Substitutions in a nanobody against an Amblyomma lipocalin-domain protein

The surface covered by the binder was a patchwork of helix, strand and loop, with acidic side chains lying beside nonpolar ones. It belonged to a lipocalin/cytosolic fatty-acid binding domain-containing protein from Amblyomma ticks. Every structure and binding outcome described here came from computation, and none was measured.

Target sequence: MSLLRRFLLVAVGAILLSSAPANASPARNDVQADTPDALEMMAAVEYAVAIRDTNENPAFKCLTAKRSNFDAKASSATYVWSLNAGEGEKRKNATFQYVPGDSPNTARVVVNSDTIHPDVVSYPYTDFKSCAVMEVNFRGHHCMLWALDEAKDSVNEECLRKHAEICGQGVALYDRDTCTKSRV

Starting nanobody: QVQLVESGGGSVQPGGSLRLSCVVSGYTDNVVKQGWFRQVPGKGLEWVSGIYINIGDTYYADSVKGRFTISQDNAKNTVYLQMNSLKPEDTAMYYCAALFPLSDSNSLYRYWGKGTQVTVSS

Folding the sequences together gives this model.
């Protein structure tokens, strides 16, 4: 992957919130950085790793999310969450279908096609580069820190501080030795 | 090149009305989502209202619900913000923003207008 393509992905993540290159004014750079947008994040993020969470259910250990669909015209996306099913068991999938929310930093979510029990997801924080804080109800309340795959082993300290500020300490979901360790 | 041009700002007394317009030009892709943000000097950006162009859904910040109405005229590539019952705290620079899909990826481009000033004072 060329440096230009990586820079564009990072720049799109940062620029999603700071400015458009051709259309930017100095005032917009300052303002864009303060406003998370769920649709922009779903367009940019194909894969993410859950780093910390307030929900202590072991099902969320080593949680990852992979985008299986994005439809710009419908303003929708689908992510597959990989859940821990217990020691010695294959991981289980949950499908999260996102549609527009009531504000820029929210979306509505339907899990496993359960249209009867939709929920709201919110993103109170992102660094616009590598991490976001997310709140959702799914098998209990979650206040999570997510990171891009390339940042999972070196999560920015500001991301960790913001998660603690918004959510409290929580527990670690990702541990390199446990989550990437081959089982013998 | 995509451009967003706001118009309709000005000065009004409390209780007055203004209608902002945002015209999109430079048609490379369909607009997915359009909205209004505002900024008071010395404060951060506040989201005001948004519209999902293709599905037609509209949304409002709590501070403007019942007073502001966002609408679209797709034949003119224009989004409007009708602002009624204006208050001094509505005084701000109002920015239009829009999201466009990139044709060769699932990424979105965000574009901003230059802003239009709204001043509400006696």
């Amino acid at each position: 992957m060329s440096l230009l393509r990586r820079f564009l992905l990072v720049a799109v993540g940062a620029i999603l919130l700071s400015s458009a290159p051709a259309n930017a004014s100095p005032a917009r750079n300052d303002v864009q950085a303060d406003t998370p947008d769920a649709l922009e994040m779903m367009a940019a993020v194909e894969y993410a790793v859950a780093i910390r969470d307030t929900n202590e259910n072991p099902a969320f250990k080593c949680l990852t999310a992979k985008r299986s669909n994005f439809d710009a015209k419908a303003s929708s996306a689908t992510y597959v969450w990989s859940l821990n099913a217990g020691e010695g068991e294959k991981r289980k999938n949950a499908t999260f279908q996102y549609v527009p929310g009531d504000s820029p930093n929210t979306a509505r979510v339907v899990v496993n096609s359960d249209t009867i029990h939709p929920d709201v997801v919110s993103y109170p924080y992102t660094d616009f580069k590598s991490c976001a804080v997310m709140e959702v109800n799914f098998r209990g309340h979650h206040c999570m820190l997510w990171a891009l795959d390339e940042a999972k082993d070196s999560v920015n300290e500001e991301c960790l501080r913001k998660h603690a500020e918004i959510c409290g300490q929580g527990v670690a979901l990702y541990d390199r030795d446990t989550c990437t360790k081959s089982r013998v | 090149q995509v451009q967003l041009v706001e118009s309709g700002g000005g000065s009004v007394q409390p209780g007055g009305s203004l209608r902002l317009s945002c015209v999109v030009s430079g048609y490379t892709d369909n607009v997915v989502k359009q909205g209004w943000f505002r900024q008071v000097p010395g404060k951060g950006l506040e989201w005001v209202s948004g519209i999902y162009i293709n599905i037609g859904d509209t949304y409002y910040a709590d501070s403007v619900k019942g007073r502001f109405t966002i609408s679209q005229d797709n034949a003119k590539n224009t989004v409007y913000l009708q602002m009624n019952s204006l208050k001094p705290e509505d005084t701000a620079m109002y920015y239009c923003a829009a999201l466009f899909p990139l044709s060769d990826s699932n990424s979105l481009y965000r574009y901003w207008g230059k802003g239009t000033q709204v001043t509400v004072s006696s």

Residues are numbered sequentially along each chain, without an antibody scheme. At the start, binder K33 and R110 formed salt bridges with target D37, and R110 also paired with target E40. The binder's CDR3 loop lay against target L39, A43 and F70, while CDR2 reached target K73, S75 and P100 to D102. Each round altered the template, meaning the best design so far.

Round 1. The model suggested that I55L with S107R left affinity about where it was. In CDR2, leucine rested on target P100 as isoleucine had. In CDR3, serine had only grazed target A43, whereas arginine lay against A44. The binder shifted and gave up contacts with target R28, E40 and F70, so gains and losses may have cancelled. The starting design remained the template.

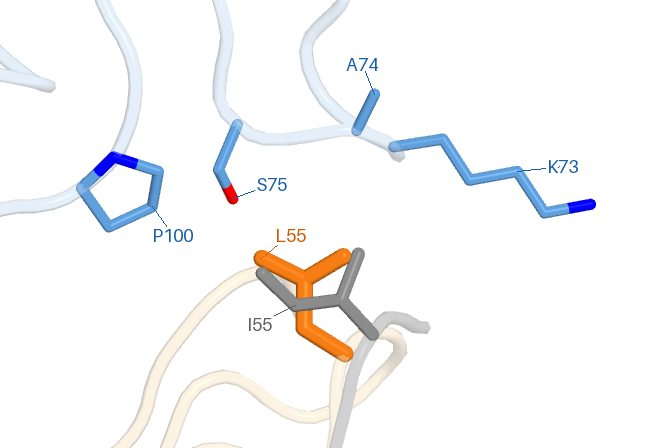
I55L is shown with target K73, A74, S75 and P100, with the old side chain gray, the new one orange and target residues blue. Dashes in these pictures mark polar contacts in a single prediction; the text follows the consensus of the predictions, so the two can differ.

Round 2. In comparison to the template, the binder carrying Y52L and R110K showed a large loss of predicted affinity. Binder Y52, in CDR2, had touched target L39, S75 and P100, and R110, in CDR3, had bridged target D37 and E40. The variant could not be placed reliably and was dropped. Leucine lacks tyrosine's broad ring, and lysine spans two carboxylates less readily than arginine, so either could have been responsible.

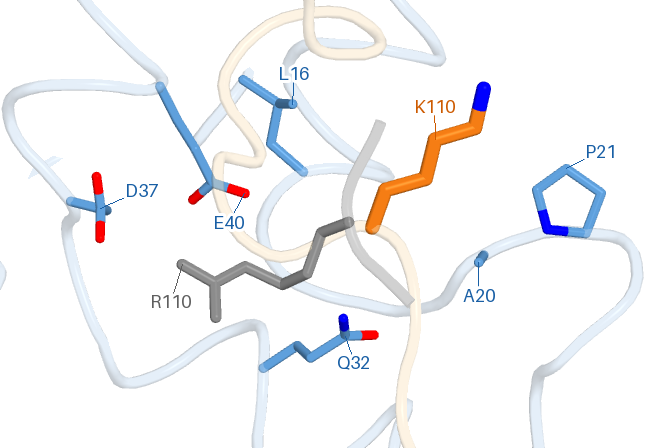
R110K is laid onto the template's pose, near target Q32, D37 and E40.

Round 3. Once L108I was made, the modelled interaction was undermined. Both side chains at this CDR3 position sat against target L39, A43 and F70, but the binder moved, losing contacts with target R28 and sliding its Y59 from target G101 toward S103 and P104. Isoleucine branches closer to the backbone and perhaps fitted this nonpolar patch less comfortably. Leucine was retained.

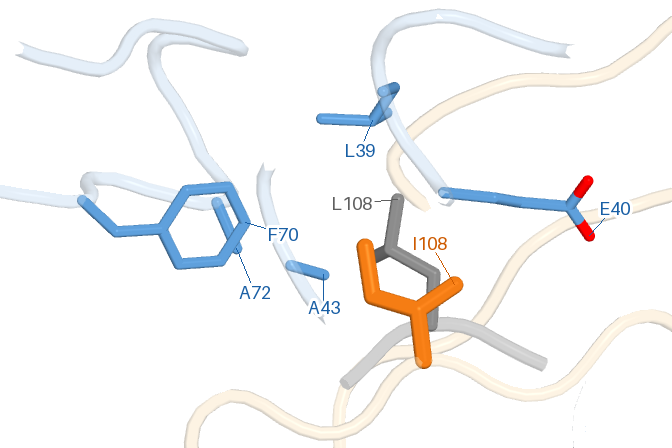
L108I is shown among target L39, E40, A43, F70 and A72.

Round 4. As I read the prediction, D57K was a gain for binding. The aspartate in CDR2 had made no steady contact, whereas lysine lay along target P100 and G101 and formed a salt bridge with D102. The binder shifted, its Y59 trading target G101 for S103. Reversing the charge beside an acidic loop plausibly outweighed the cost of approaching the target's positive R108. This variant became the template.

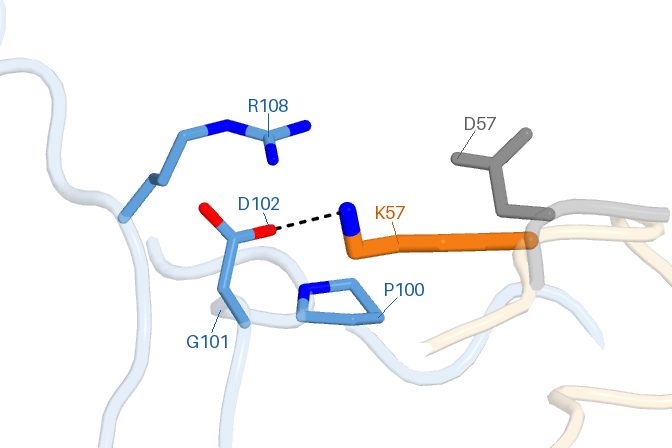
D57K is shown with target P100, G101, D102 and R108.

Round 5. Predicted binding strength for the Y52W variant was far lower than for the template. Tyrosine had rested against target S75 and P100, and with tryptophan no dependable complex emerged. The larger ring may not have fitted, or the hydroxyl may have been missed. Tyrosine stayed.

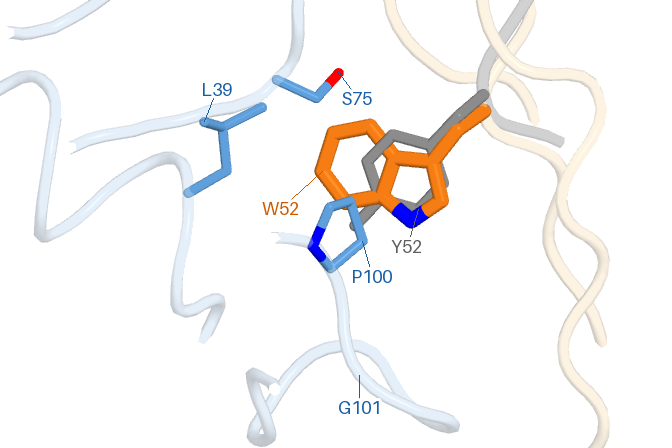
Y52W is shown beside target L39, S75, P100 and G101.

Round 6. The model suggested that L99N left affinity far lower than before. Binder L99, in CDR3, had leaned on the target's helical residue E40, while the variant had no trustworthy placement and was discarded. Asparagine is similar in size but polar, and burying its amide without hydrogen-bond partners could have been costly. Even a glutamate offers a nonpolar stretch for a leucine to cover.

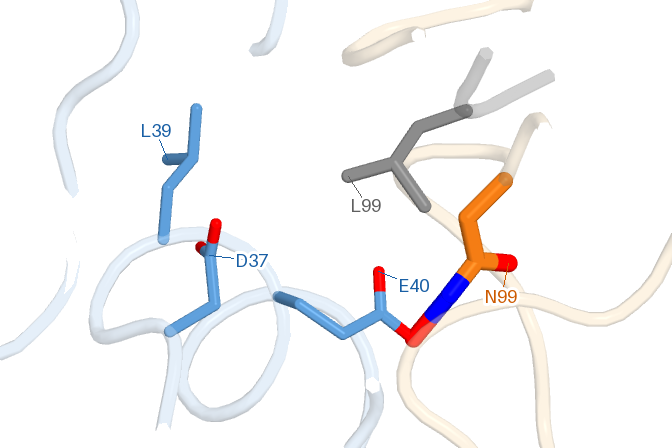
L99N is shown with target D37, L39 and E40.

Round 7. Compared with the template, the binder carrying N106Y and Y109R showed a loss of computed affinity. Both substitutions lay in CDR3. Asparagine had brushed target R5, A43, R67 and F70, and tyrosine settled on R67 as the binder shifted. Binder Y109 had touched target I15, whereas arginine found no steady partner. This round alone could not apportion the loss, and neither substitution was kept.

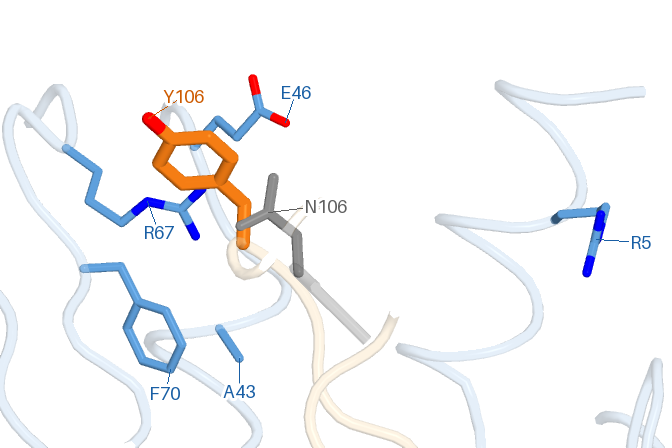
N106Y is shown near target R5, A43, R67 and F70.

Round 8. Once L99V and S107Y were made, the predicted interaction was roughly preserved. Valine kept leucine's contact with target E40, which, set beside round 6, suggested that nonpolar character mattered more there than exact size. Binder S107 had skimmed target L8, and tyrosine met A44 in a shifted pose. With no net benefit, the template stood.

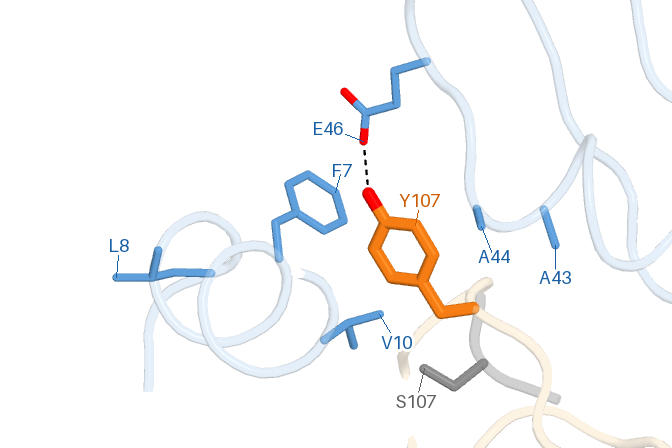
S107Y is shown with target L8, A43, A44 and E46.

Round 9. On my reading of the model, K57R with D104H was a large loss for binding. Binder K57 had contacted target P100 and G101 and paired with D102, while binder D104, in CDR3, had only just reached target R5. The variant gave no credible arrangement and was set aside. Arginine's different shape or the lost negative charge might have mattered, but there were no new contacts to tell these apart.

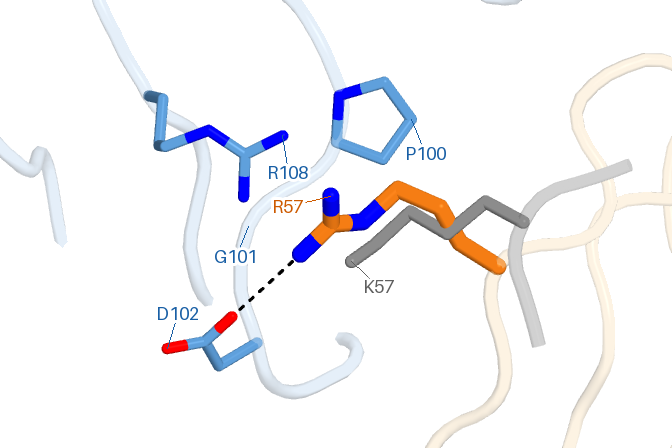
K57R is shown beside target P100, G101, D102 and R108.

Round 10. Computed binding strength for N106Y alone was far lower than for the template. Asparagine had made only glancing contacts with target R5, A43, R67 and F70, yet tyrosine left the binder without a reliable position, perhaps because the ring was hard to accommodate. The milder loss in round 7 suggested that Y109R had softened the damage there. Asparagine was kept.

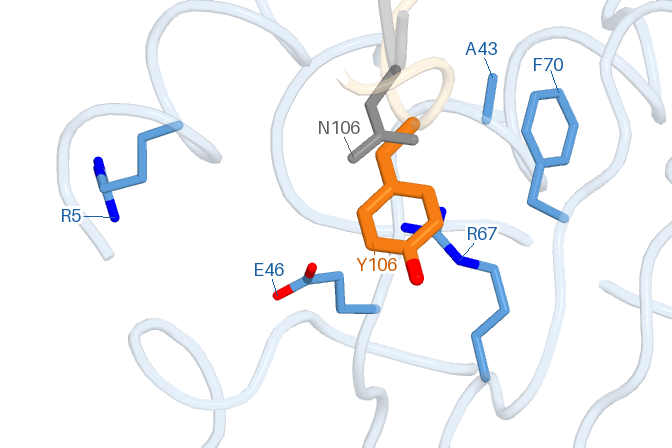
N106Y is shown among target R5, A43, E46, R67 and F70.

Round 11. The model indicated that S107V with R110T left affinity far lower than before. Binder S107 had scarcely met target L8, whereas R110 had formed salt bridges with target D37 and E40. No convincing complex was found, and the template stood. Since position 107 had accepted other residues, the likelier cause was that short, neutral threonine could not replace those bridges.

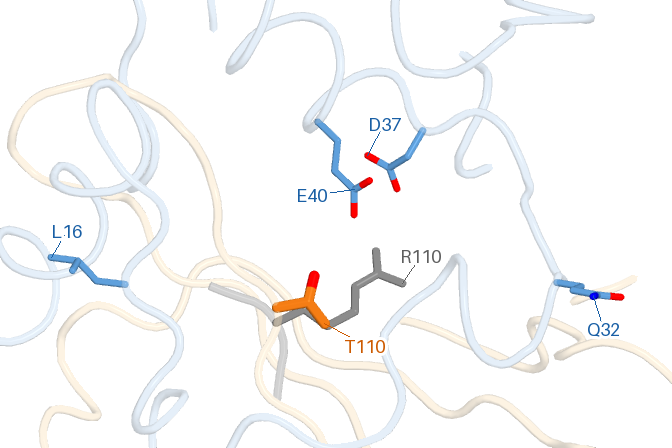
R110T is shown with target L16, Q32, D37 and E40.

Round 12. Relative to the template, the binder carrying D104Y and R110K showed a large loss of expected affinity. The substitutions replaced a residue lightly touching target R5 and the arginine bridging target D37 and E40. The variant's placement was uncertain, and it was dropped. Positive charge alone may have been insufficient at binder position 110, although position 104 had also changed in round 9 and could not be cleared.

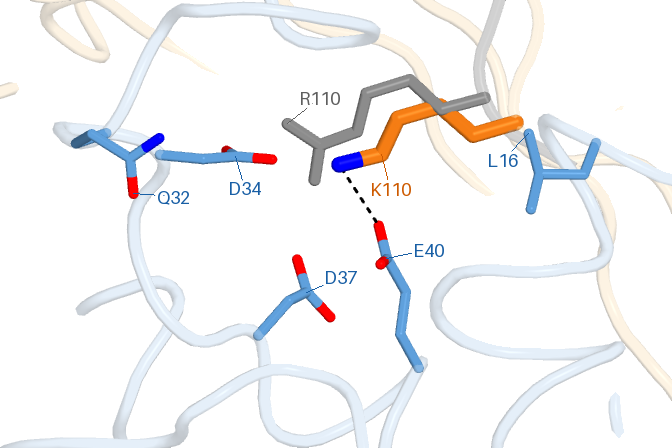
R110K is shown near target Q32, D34, D37 and E40.

Round 13. Once S105F and S107F were made, the modelled interaction was severely undermined. These CDR3 serines had lightly touched target F70 and L8, respectively, and the variant could not be positioned with any assurance. Position 107 had taken an aromatic ring in round 8, so crowding at 105, or from both rings together, seemed more likely. Both serines stayed.

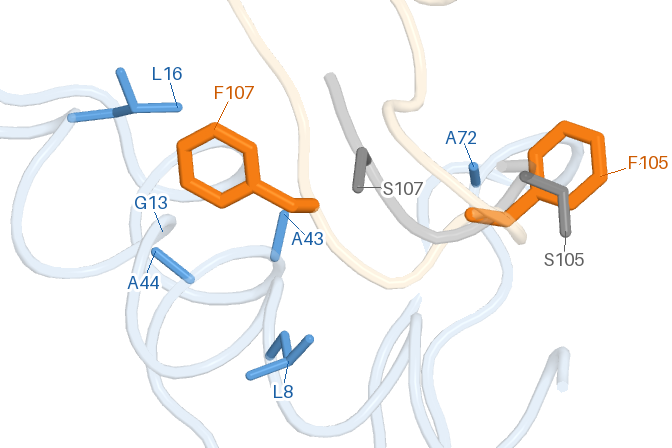
S105F and S107F are shown with target L8, A43, A44 and A72.

Round 14. As I saw it, Y59R with Y109R was a predicted gain for binding. Binder Y59, in CDR2, had lain across target D102, S103 and P104. Arginine instead hydrogen-bonded to the backbone of target G101 and formed a salt bridge with D102, despite the nearby target R108. Binder position 109 exchanged target I15 for A22. In the shifted pose, binder K57 lost its contact with target P100 and its bridge to D102. Either arginine could have supplied the gain, and both entered the template.

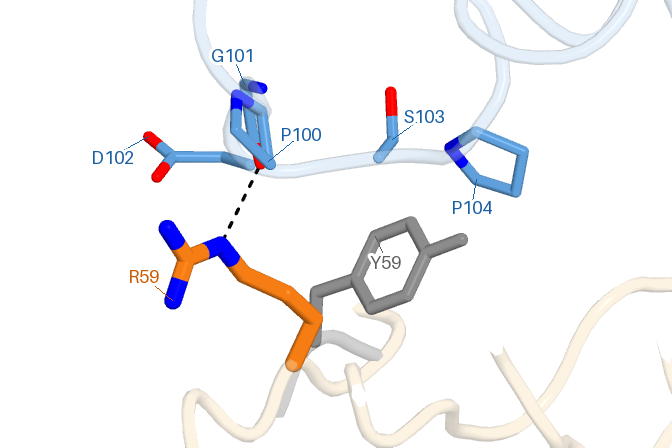
Y59R is shown along target P100, G101, D102, S103 and P104.

Round 15. Predicted binding strength for the variant with R59V and P101A was higher than for the template. Valine gave up arginine's hydrogen bond and salt bridge and simply rested on target D102. The binder shifted, and its K57 regained the bridge to D102, again near target R108. In CDR3, proline had made no steady contact, and alanine just grazed target A72. One positive partner for D102 may have served better than two neighbouring ones, or removing proline may have relaxed the loop. Both substitutions were kept.

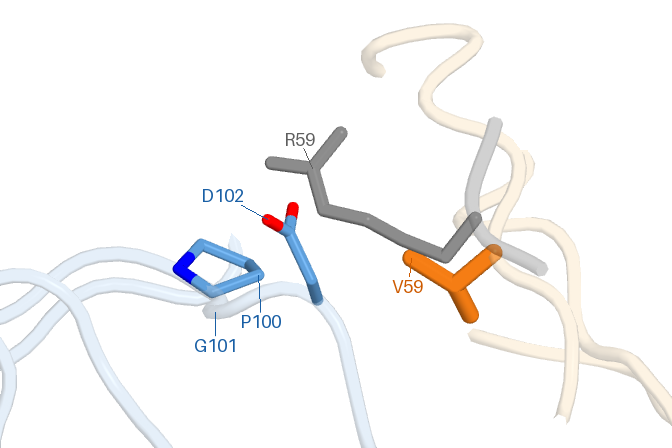
R59V is shown with target P100, G101 and D102.

The design from round 15 was the best overall and was predicted to bind far better than the start. It carried D57K, Y59V, P101A and Y109R.

Final nanobody: QVQLVESGGGSVQPGGSLRLSCVVSGYTDNVVKQGWFRQVPGKGLEWVSGIYINIGKTVYADSVKGRFTISQDNAKNTVYLQMNSLKPEDTAMYYCAALFALSDSNSLRRYWGKGTQVTVSS

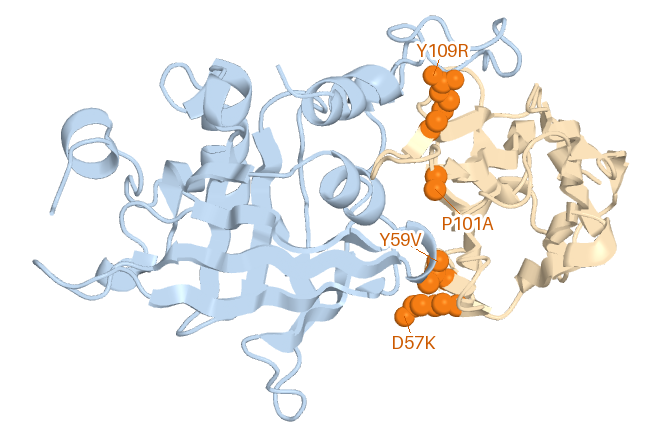
The whole final complex is shown with the target pale blue, the binder pale orange and the side chains that differ from the start as orange spheres.

The predictions favored positive side chains facing two acidic areas of the target. Binder K33 met target D37, R110 met both D37 and E40, and K57 met D102, with D57K the only substitution to improve the template on its own. Around these charges, the favored design placed tyrosine at binder position 52 against target S75 and P100, an aliphatic residue at 99 against E40, and leucine at 108 against L39, A43 and F70. Valine at 59, alanine at 101 and arginine at 109 belonged to favored pairs, so their separate contributions to those gains remained uncertain.

The predictions argued against tryptophan at binder position 52, asparagine at 99, tyrosine at 106 and even isoleucine at 108. Every variant that replaced binder R110 or D104 fared much worse, though always with a second substitution present, as did the one with phenylalanines at 105 and 107. Overall, the models favored keeping the existing close fit and supplying a complementary charge to the target's D102 loop.